Biochemist: How does a small protein grip a site where greasy side chains and a strand's hydrogen-bonding edge lie among charged residues? The target is an alkyl hydroperoxide reductase protein from Nitrososphaerota, possibly just one domain.

Target sequence: MSAVIGEKVPNFGVSEWVQGAPTNFDQEKDHIVLVEVFQVNCPGCFMHALPEAIEIYNKYKDEGVRVIGIATAFEDFDKNTLDNLKMLAETGEVVGETKSAFQMSGQLQEGNKLPYKIPFPLAIKEF

Starting 85-residue minibinder: MKIKALTLSVDKKGKKSKKFEDFSKAEDVEKVLDELIKNKKGFKGSALLLMSDDDEEDEEMDKVFEENAKEMEKNFNKVIKELNQ

The two are predicted to dock like this:
Amino acid sequence: MSAVIGEKVPNFGVSEWVQGAPTNFDQEKDHIVLVEVFQVNCPGCFMHALPEAIEIYNKYKDEGVRVIGIATAFEDFDKNTLDNLKMLAETGEVVGETKSAFQMSGQLQEGNKLPYKIPFPLAIKEF
Amino acid sequence: MKIKALTLSVDKKGKKSKKFEDFSKAEDVEKVLDELIKNKKGFKGSALLLMSDDDEEDEEMDKVFEENAKEMEKNFNKVIKELNQ
Repeated sequence: MSAVIGEKVPNFGVSEWVQGAPTNFDQEKDHIVLVEVFQVNCPGCFMHALPEAIEIYNKYKDEGVRVIGIATAFEDFDKNTLDNLKMLAETGEVVGETKSAFQMSGQLQEGNKLPYKIPFPLAIKEF
Repeated sequence: MKIKALTLSVDKKGKKSKKFEDFSKAEDVEKVLDELIKNKKGFKGSALLLMSDDDEEDEEMDKVFEENAKEMEKNFNKVIKELNQ
């Protein structure tokens, strides 16, 4: 019979990390933590918010800033899913309106992939 | 596009700061980060929560941001309380 491990103080409110090592405020106490909340099925997130977060990540990573991305779902629940976040993290593949936006702008890569990689940890919020 | 932001910090005396802002571009976020970096030695911790609003006004998105902000503030404050022990 395995012992029940005591639950740690909740951090970030996430249920699963799909990219990068799990972290929390305790581990990042000597850093400025930037949290970007997005949805997988969100053109504006992928055309604007995440590219801007990547620029900040690259600019500030040696200045004590840590960036993490948290996927949530408050609409389009058939597309804003853990499976689609895992597919994004593992292969770069996008779905739904996000895919359509990159396709229409001529930026969608072979295999329905983003034209860029997200370099920081990604997790999903529990629903 | 608008960027909804919450900035959290706690100084070494334990004084908490919380600020909600709306930004229109990444440069506004960078200004906040530069100020936090400048004052980093005076803080026990600091964090920034961002959520971008699409071009359309979305009351549901505003509610979701506020829910995430309350949760992040609660979790951030719990960690700071434990660090003081």

Structural biologist: Every structure and outcome here comes from computation, not from an assay. The binder's third strand pairs with target Val33, Val35 and Val37. Its first helix lies against target Ile32, Ile56 and Tyr60, and its second against target Phe25 and Phe74. Each trial modifies the running best and is judged against it. Residues are the binder's unless I assign them to the target.

Biochemist: What happens with Lys40Gln and Phe76Leu?

Structural biologist: Predicted binding is reduced. In the first helix, Gln40 keeps lysine's hydrogen bond to the backbone of target Asp30, and in the second, Leu76 still meets target Phe25. Leucine may cover that ring less fully, but these retained contacts offer no clear explanation.

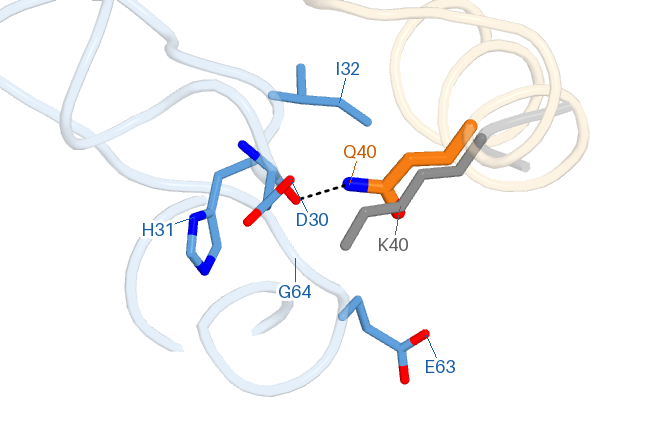
Lys40Gln, with the old side chain gray, the new one orange, and target residues including Asp30 and Ile32 blue. In every panel, a dashed line is a polar contact in that particular model; a bond that most other predictions lack is treated as absent in the text.

Biochemist: And Glu30Pro with Glu82Asp?

Structural biologist: The pair is predicted to bind worse. Glu30 lies against target Ile56 and Tyr60, forms a salt bridge with target Lys59, and makes a backbone hydrogen bond to that tyrosine. Proline trades all this for contact with target Glu52 and may distort the first helix. Asp82 loses only a glancing touch on target Val9.

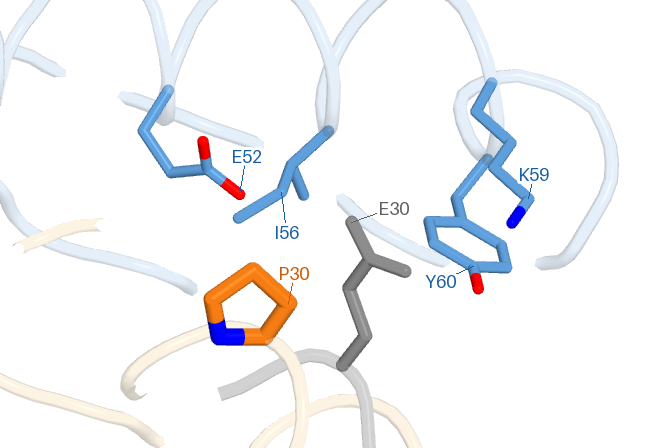
Glu30Pro beside target Glu52, Ile56, Lys59 and Tyr60.

Biochemist: What about Leu36Glu and Glu71Phe?

Structural biologist: They are strongly disfavored by the calculation. Leu36's packing against target Ile32 and Glu71's salt bridge to target Lys125 both vanish, neither replacement finds a steady partner, and the binder shifts. Putting charge by a nonpolar patch and removing it near a lysine could each be costly.

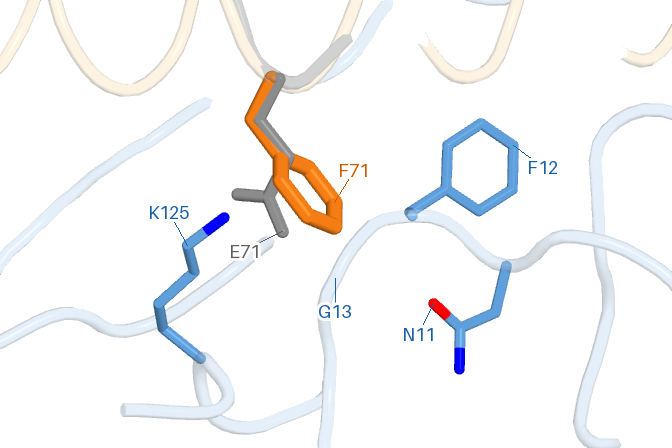
Glu71Phe with target Gly13 and Lys125.

Biochemist: How do Asp53Val and Asn75Gln fare?

Structural biologist: Predicted binding improves, and both enter the running best. Position 53, on the strand, has no steady contact before or after. In the second helix, Gln75 keeps asparagine's contacts with target Asn11 and Phe25, adding target Phe12 and a hydrogen bond to the backbone of target Asn11. Its extra methylene plausibly supplies the reach, though this trial cannot apportion credit.

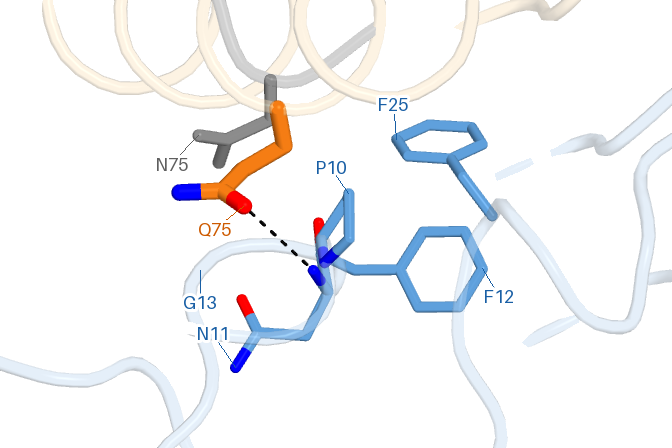
Asn75Gln among target Asn11, Phe12 and Phe25.

Biochemist: What comes of Ala26Phe with Lys40Tyr?

Structural biologist: That design underperforms in silico. Phe26, in the first helix, adds target Ile56 to alanine's contact with target Glu52. Tyr40 rests against target Asp30 and Ile32 but loses lysine's hydrogen bond to the backbone, which may outweigh the extra packing.

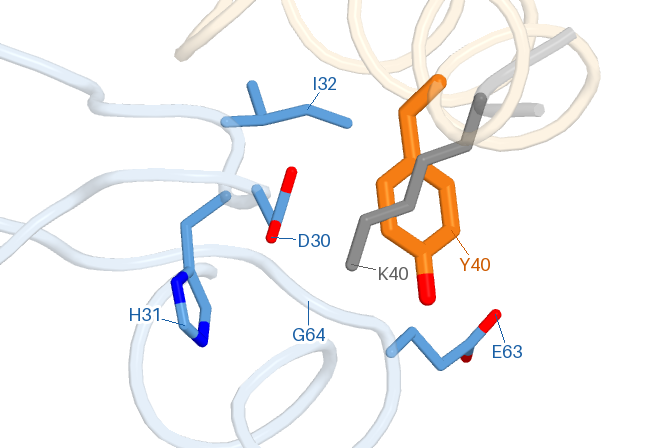
Lys40Tyr near target Asp30 and Ile32.

Biochemist: And if Ala26Phe comes with Met61Gly?

Structural biologist: Predicted binding is again reduced. Phe26 reaches target Ala49, Glu52 and Ile56, but Gly61 hardly grazes target Phe74, where methionine packs. Glycine may also loosen the second helix.

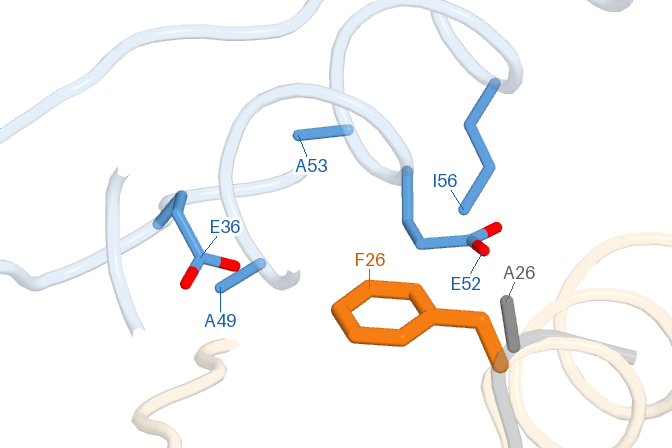
Ala26Phe with target Ala49, Glu52 and Ile56.

Biochemist: What do Met51Leu and Asp58Asn do?

Structural biologist: The calculation disfavors them. Either strand residue at 51 touches target Val37, and neither loop residue at 58 has a steady partner. Gln75 loses its hydrogen bond to target Asn11, but the local contacts leave the result unexplained.

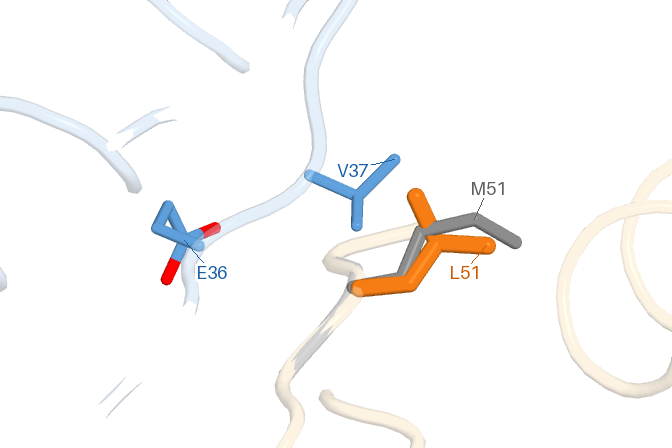
Met51Leu beside target Glu36 and Val37.

Biochemist: How about Ile37Phe and Lys40Asn?

Structural biologist: They are predicted to bind far worse. Ile37 normally nestles among target Ile32, Tyr60 and Val65, while Lys40 reaches target Asp30. The variant cannot be placed reliably, so crowding by the ring or insufficient reach from asparagine remains conjecture.

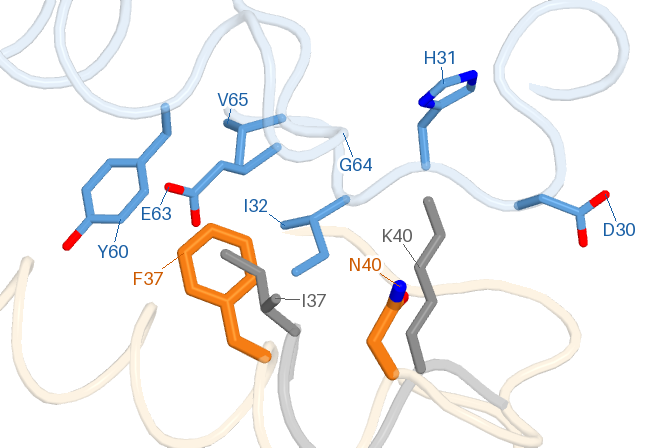
Ile37Phe and Lys40Asn with target Asp30, Ile32, Tyr60 and Val65.

Biochemist: What follows from Leu50Phe and Phe76Val?

Structural biologist: Predicted binding falls sharply. Phe50 retains leucine's backbone bonds to target Val35 and Val37 and its packing on target Leu34, adding target Glu36. Val76 still touches target Phe25. However, Ile37 loses target Ile32 and Lys40 its bond to target Asp30, suggesting that bulk on the strand displaces the first helix. The smaller valine could also contribute.

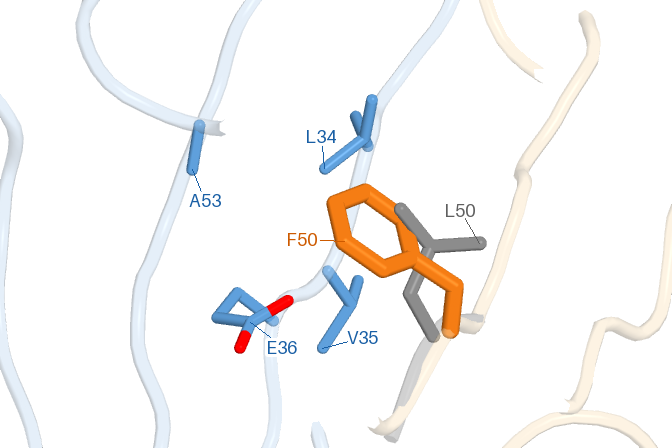
Leu50Phe near target Leu34, Val35 and Glu36.

Biochemist: And Lys44Tyr with Leu50Tyr?

Structural biologist: This pair underperforms badly in silico. Tyr44 turns a faint loop contact with target Lys29 into packing, and Tyr50 keeps the strand pairing while hydrogen-bonding to target Glu36. Yet Leu33 loses target Leu34 and Val65, and Lys40 its bond to target Asp30. Both aromatics at 50 thus seem to disturb the first helix.

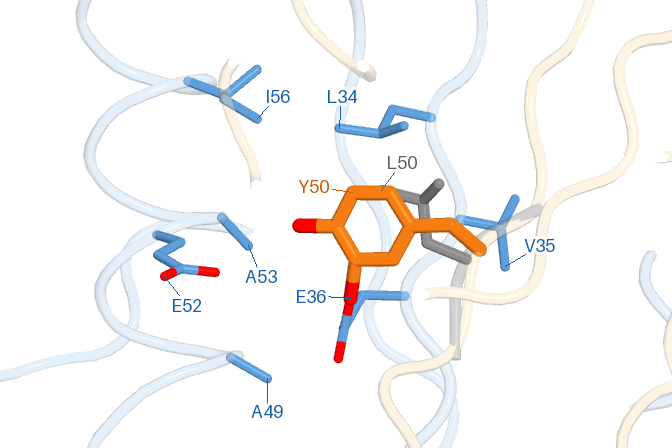
Leu50Tyr among target Leu34, Glu36 and Ile56.

Biochemist: What about Ala47Ser with Phe76Leu?

Structural biologist: Predicted binding is greatly reduced. Ala47 touches target Phe25 and Val33, whereas serine keeps only the phenylalanine, which Leu76 also still meets. A hydroxyl probably suits this nonpolar spot poorly, although Phe76Leu may share the blame.

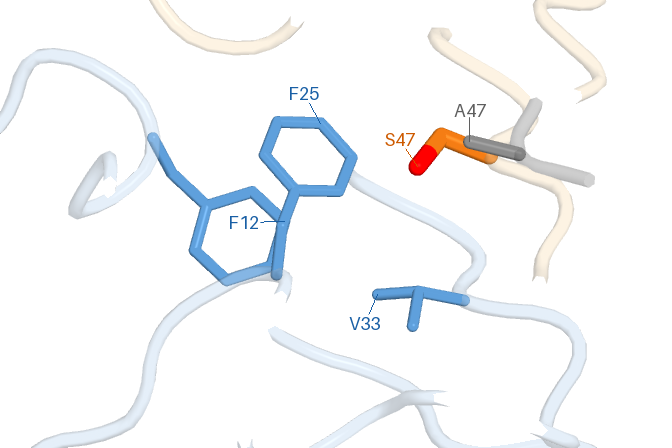
Ala47Ser with target Phe12, Phe25 and Val33.

Biochemist: How does the trial of Glu30His and Leu33Ile go?

Structural biologist: It is disfavored by the calculation. His30 hydrogen-bonds to target Glu52 but gives up target Lys59 and Tyr60. Ile33 keeps target Tyr60 while exchanging target Leu34 and Val65 for Ile56. Branching nearer the backbone may fit this groove less well, and the lost salt bridge may matter too.

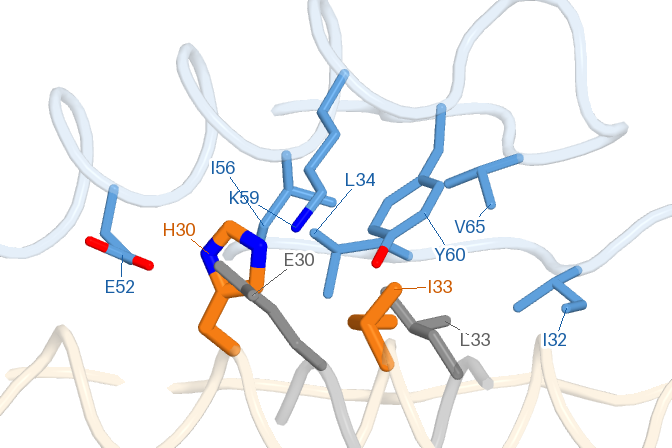
Glu30His and Leu33Ile near target Leu34, Glu52, Ile56, Lys59 and Tyr60.

Biochemist: And Glu30Gln with Ser46Ile?

Structural biologist: Predicted binding is essentially unchanged, so neither is kept. Gln30 preserves glutamate's packing and backbone bond, and hydrogen-bonds to target Lys59 in place of the salt bridge. In the loop, Ile46 keeps serine's backbone bond to target Val33 and adds target Ile32. The charge at 30 looks dispensable, unless the substitutions offset each other.

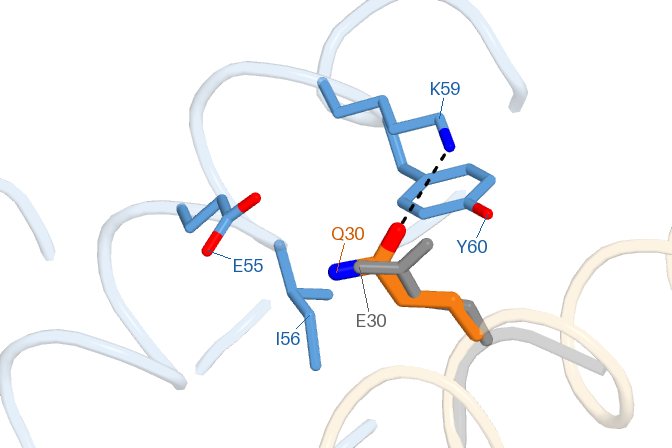
Glu30Gln beside target Ile56, Lys59 and Tyr60.

Biochemist: What happens with Ile37Val and Asn68Ala?

Structural biologist: That variant is predicted to bind much worse. Val37 leaves target Ile32, Tyr60 and Val65 and touches target Glu63 instead. In the second helix, Ala68 loses asparagine's contact with target Lys125. Both side chains may simply be too short.

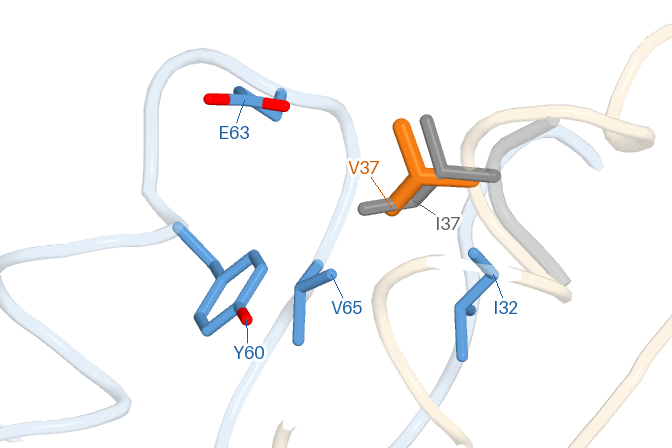
Ile37Val with target Ile32, Tyr60, Glu63 and Val65.

Biochemist: How about Glu30Val and Met72Trp?

Structural biologist: They underperform in silico. In the second helix, Trp72 swaps methionine's contacts with target Phe25 and Val35 for target Phe12, Val37 and Ile70, and hydrogen-bonds to the backbone of target Phe12. Val30 only brushes target Ile56, Lys59 and Tyr60, a loss that tryptophan may be unable to repay.

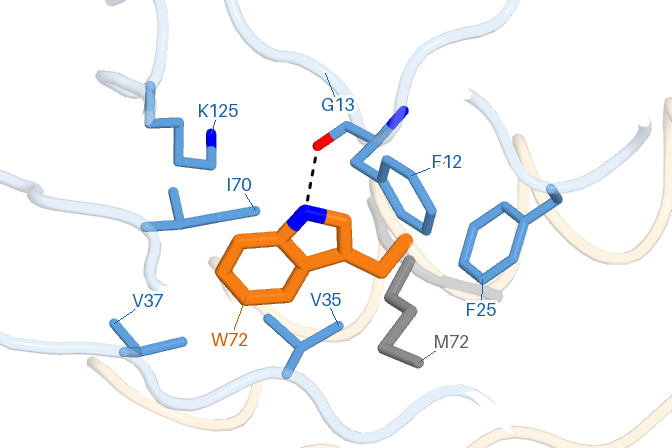
Met72Trp among target Phe12, Phe25, Val35, Val37 and Ile70.

Biochemist: What do Ser46Phe and Gln75Tyr give?

Structural biologist: Reduced predicted binding. Phe46 retains the backbone bond to target Val33 and adds target Ile32. Tyr75 keeps glutamine's packing and adds target Gly13, but lacks the hydrogen bond to target Asn11. An amide seems a better partner for that loop's backbone.

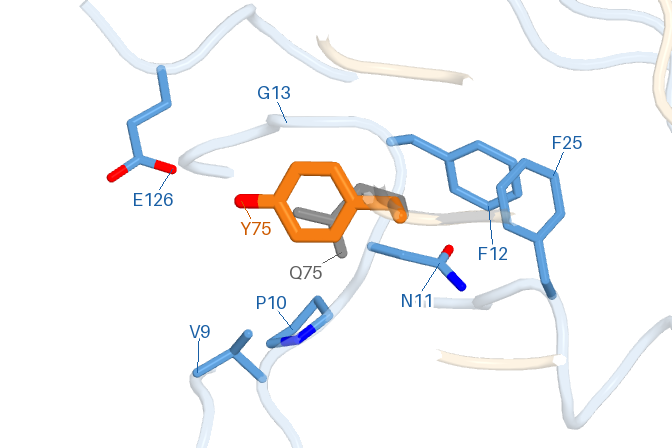
Gln75Tyr beside target Asn11, Phe12, Gly13 and Phe25.

Biochemist: And Ala26Phe with Ser46Pro?

Structural biologist: This design outperforms the running best in silico and replaces it. Phe26 adds target Ala49 to the contact with target Glu52. Pro46, which has no backbone NH, gives up serine's bond to target Val33 and rests on target Phe25 and Lys29. The strand slips by one residue, so Ala47, Leu49 and Met51 now make the backbone pairing. Since Ala26Phe also appears in disfavored pairs, proline plausibly drives the gain, but it is never tested alone.

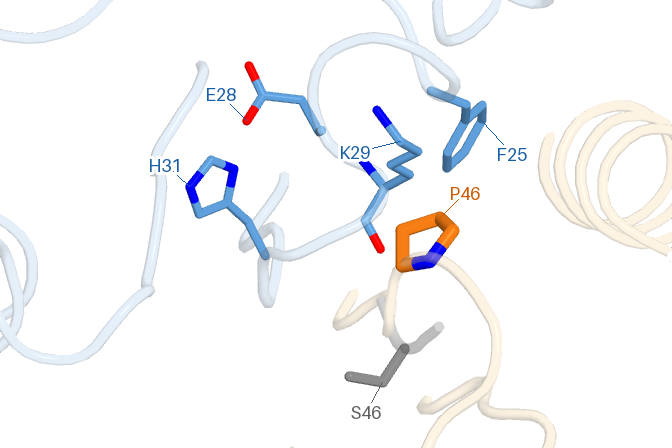
Ser46Pro near target Phe25 and Lys29, with the old binder laid onto the new pose.

Biochemist: What comes of Phe26Val and Gln75Trp?

Structural biologist: The calculation disfavors them. Val26 keeps target Glu52 and trades target Ala49 for Ile56. In the running best, Gln75 now hydrogen-bonds to the backbone of target Asn11, Phe12 and Gly13. Tryptophan lies along that loop without those bonds, suggesting, as with tyrosine, that aromatic surface cannot replace them.

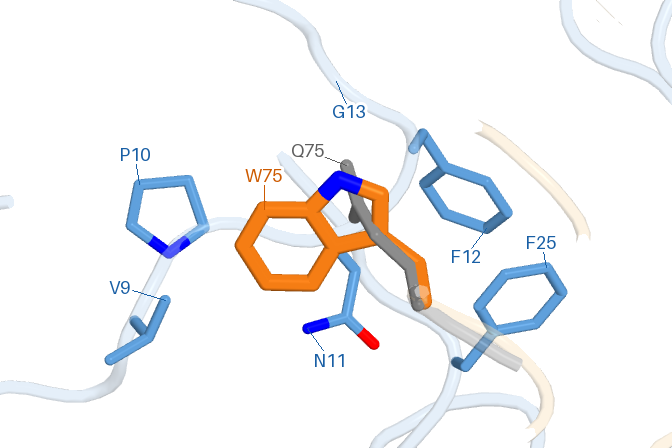
Gln75Trp with target Pro10, Asn11, Phe12, Gly13 and Phe25.

Biochemist: How do Ile37Leu and Leu49Met fare?

Structural biologist: They are predicted to bind worse. Leu37 keeps target Ile32, Tyr60, Glu63 and Val65, while Met49 keeps the strand pairing and target Leu34. Elsewhere, Lys40 loses target Ile32 and Gln75 its bond to target Asn11. A subtle change of fit is possible, but the contacts do not settle the cause.

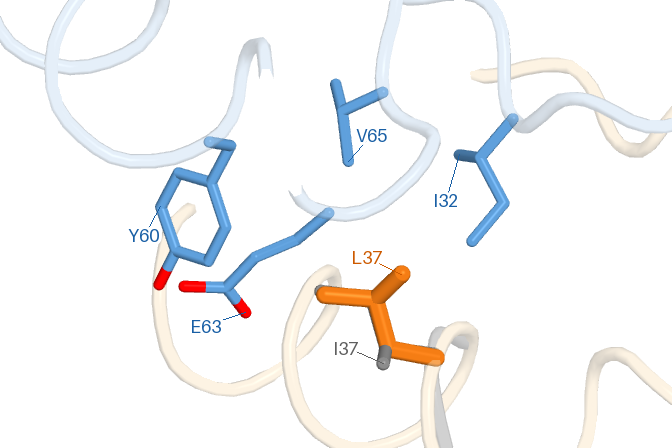
Ile37Leu among target Ile32, Tyr60, Glu63 and Val65.

Biochemist: Which design is best overall?

Structural biologist: The one carrying Ala26Phe, Ser46Pro, Asp53Val and Asn75Gln. It is predicted to bind far better than the start, with a confidently modelled interface in which Val53 now touches target Ala49.

Its sequence: MKIKALTLSVDKKGKKSKKFEDFSKFEDVEKVLDELIKNKKGFKGPALLLMSVDDEEDEEMDKVFEENAKEMEKQFNKVIKELNQ

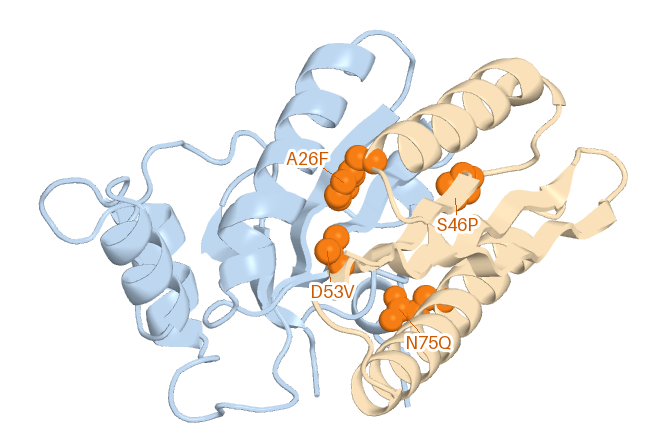
The final complex, with the target pale blue, the binder pale orange and side chains that differ from the start as orange spheres.

Biochemist: So what does this target want from a binder?

Structural biologist: The predictions favor a paired strand flanked by closely fitted helices, though with substitutions always made in pairs, each residue's role is an inference. Following Pro46, the backbones of Ala47, Leu49 and Met51 pair along the target's strand from His31 to Val37.

In the first helix, they favor aliphatic Leu33, Leu36 and especially Ile37 against the patch formed by target Ile32, Tyr60 and Val65, with Phe26 accommodated farther along. Position 30 suits a long polar side chain, glutamate or glutamine, that reaches target Lys59, and position 40 suits lysine bonded to the backbone of target Asp30. In the second helix, they favor Gln75's amide against the target's loop backbone, Met72 and Phe76 around target Phe25, and Met61 on target Phe74.

The calculation disfavors designs with aromatics at 75, a reshaped side chain at 37, smaller residues at 76, or proline, valine or histidine at 30. In the earlier strand alignment, those with aromatics at 50 or serine at 47 fare especially poorly. Above all, the predictions argue against adding local contacts at the cost of existing hydrogen bonds and snug nonpolar packing.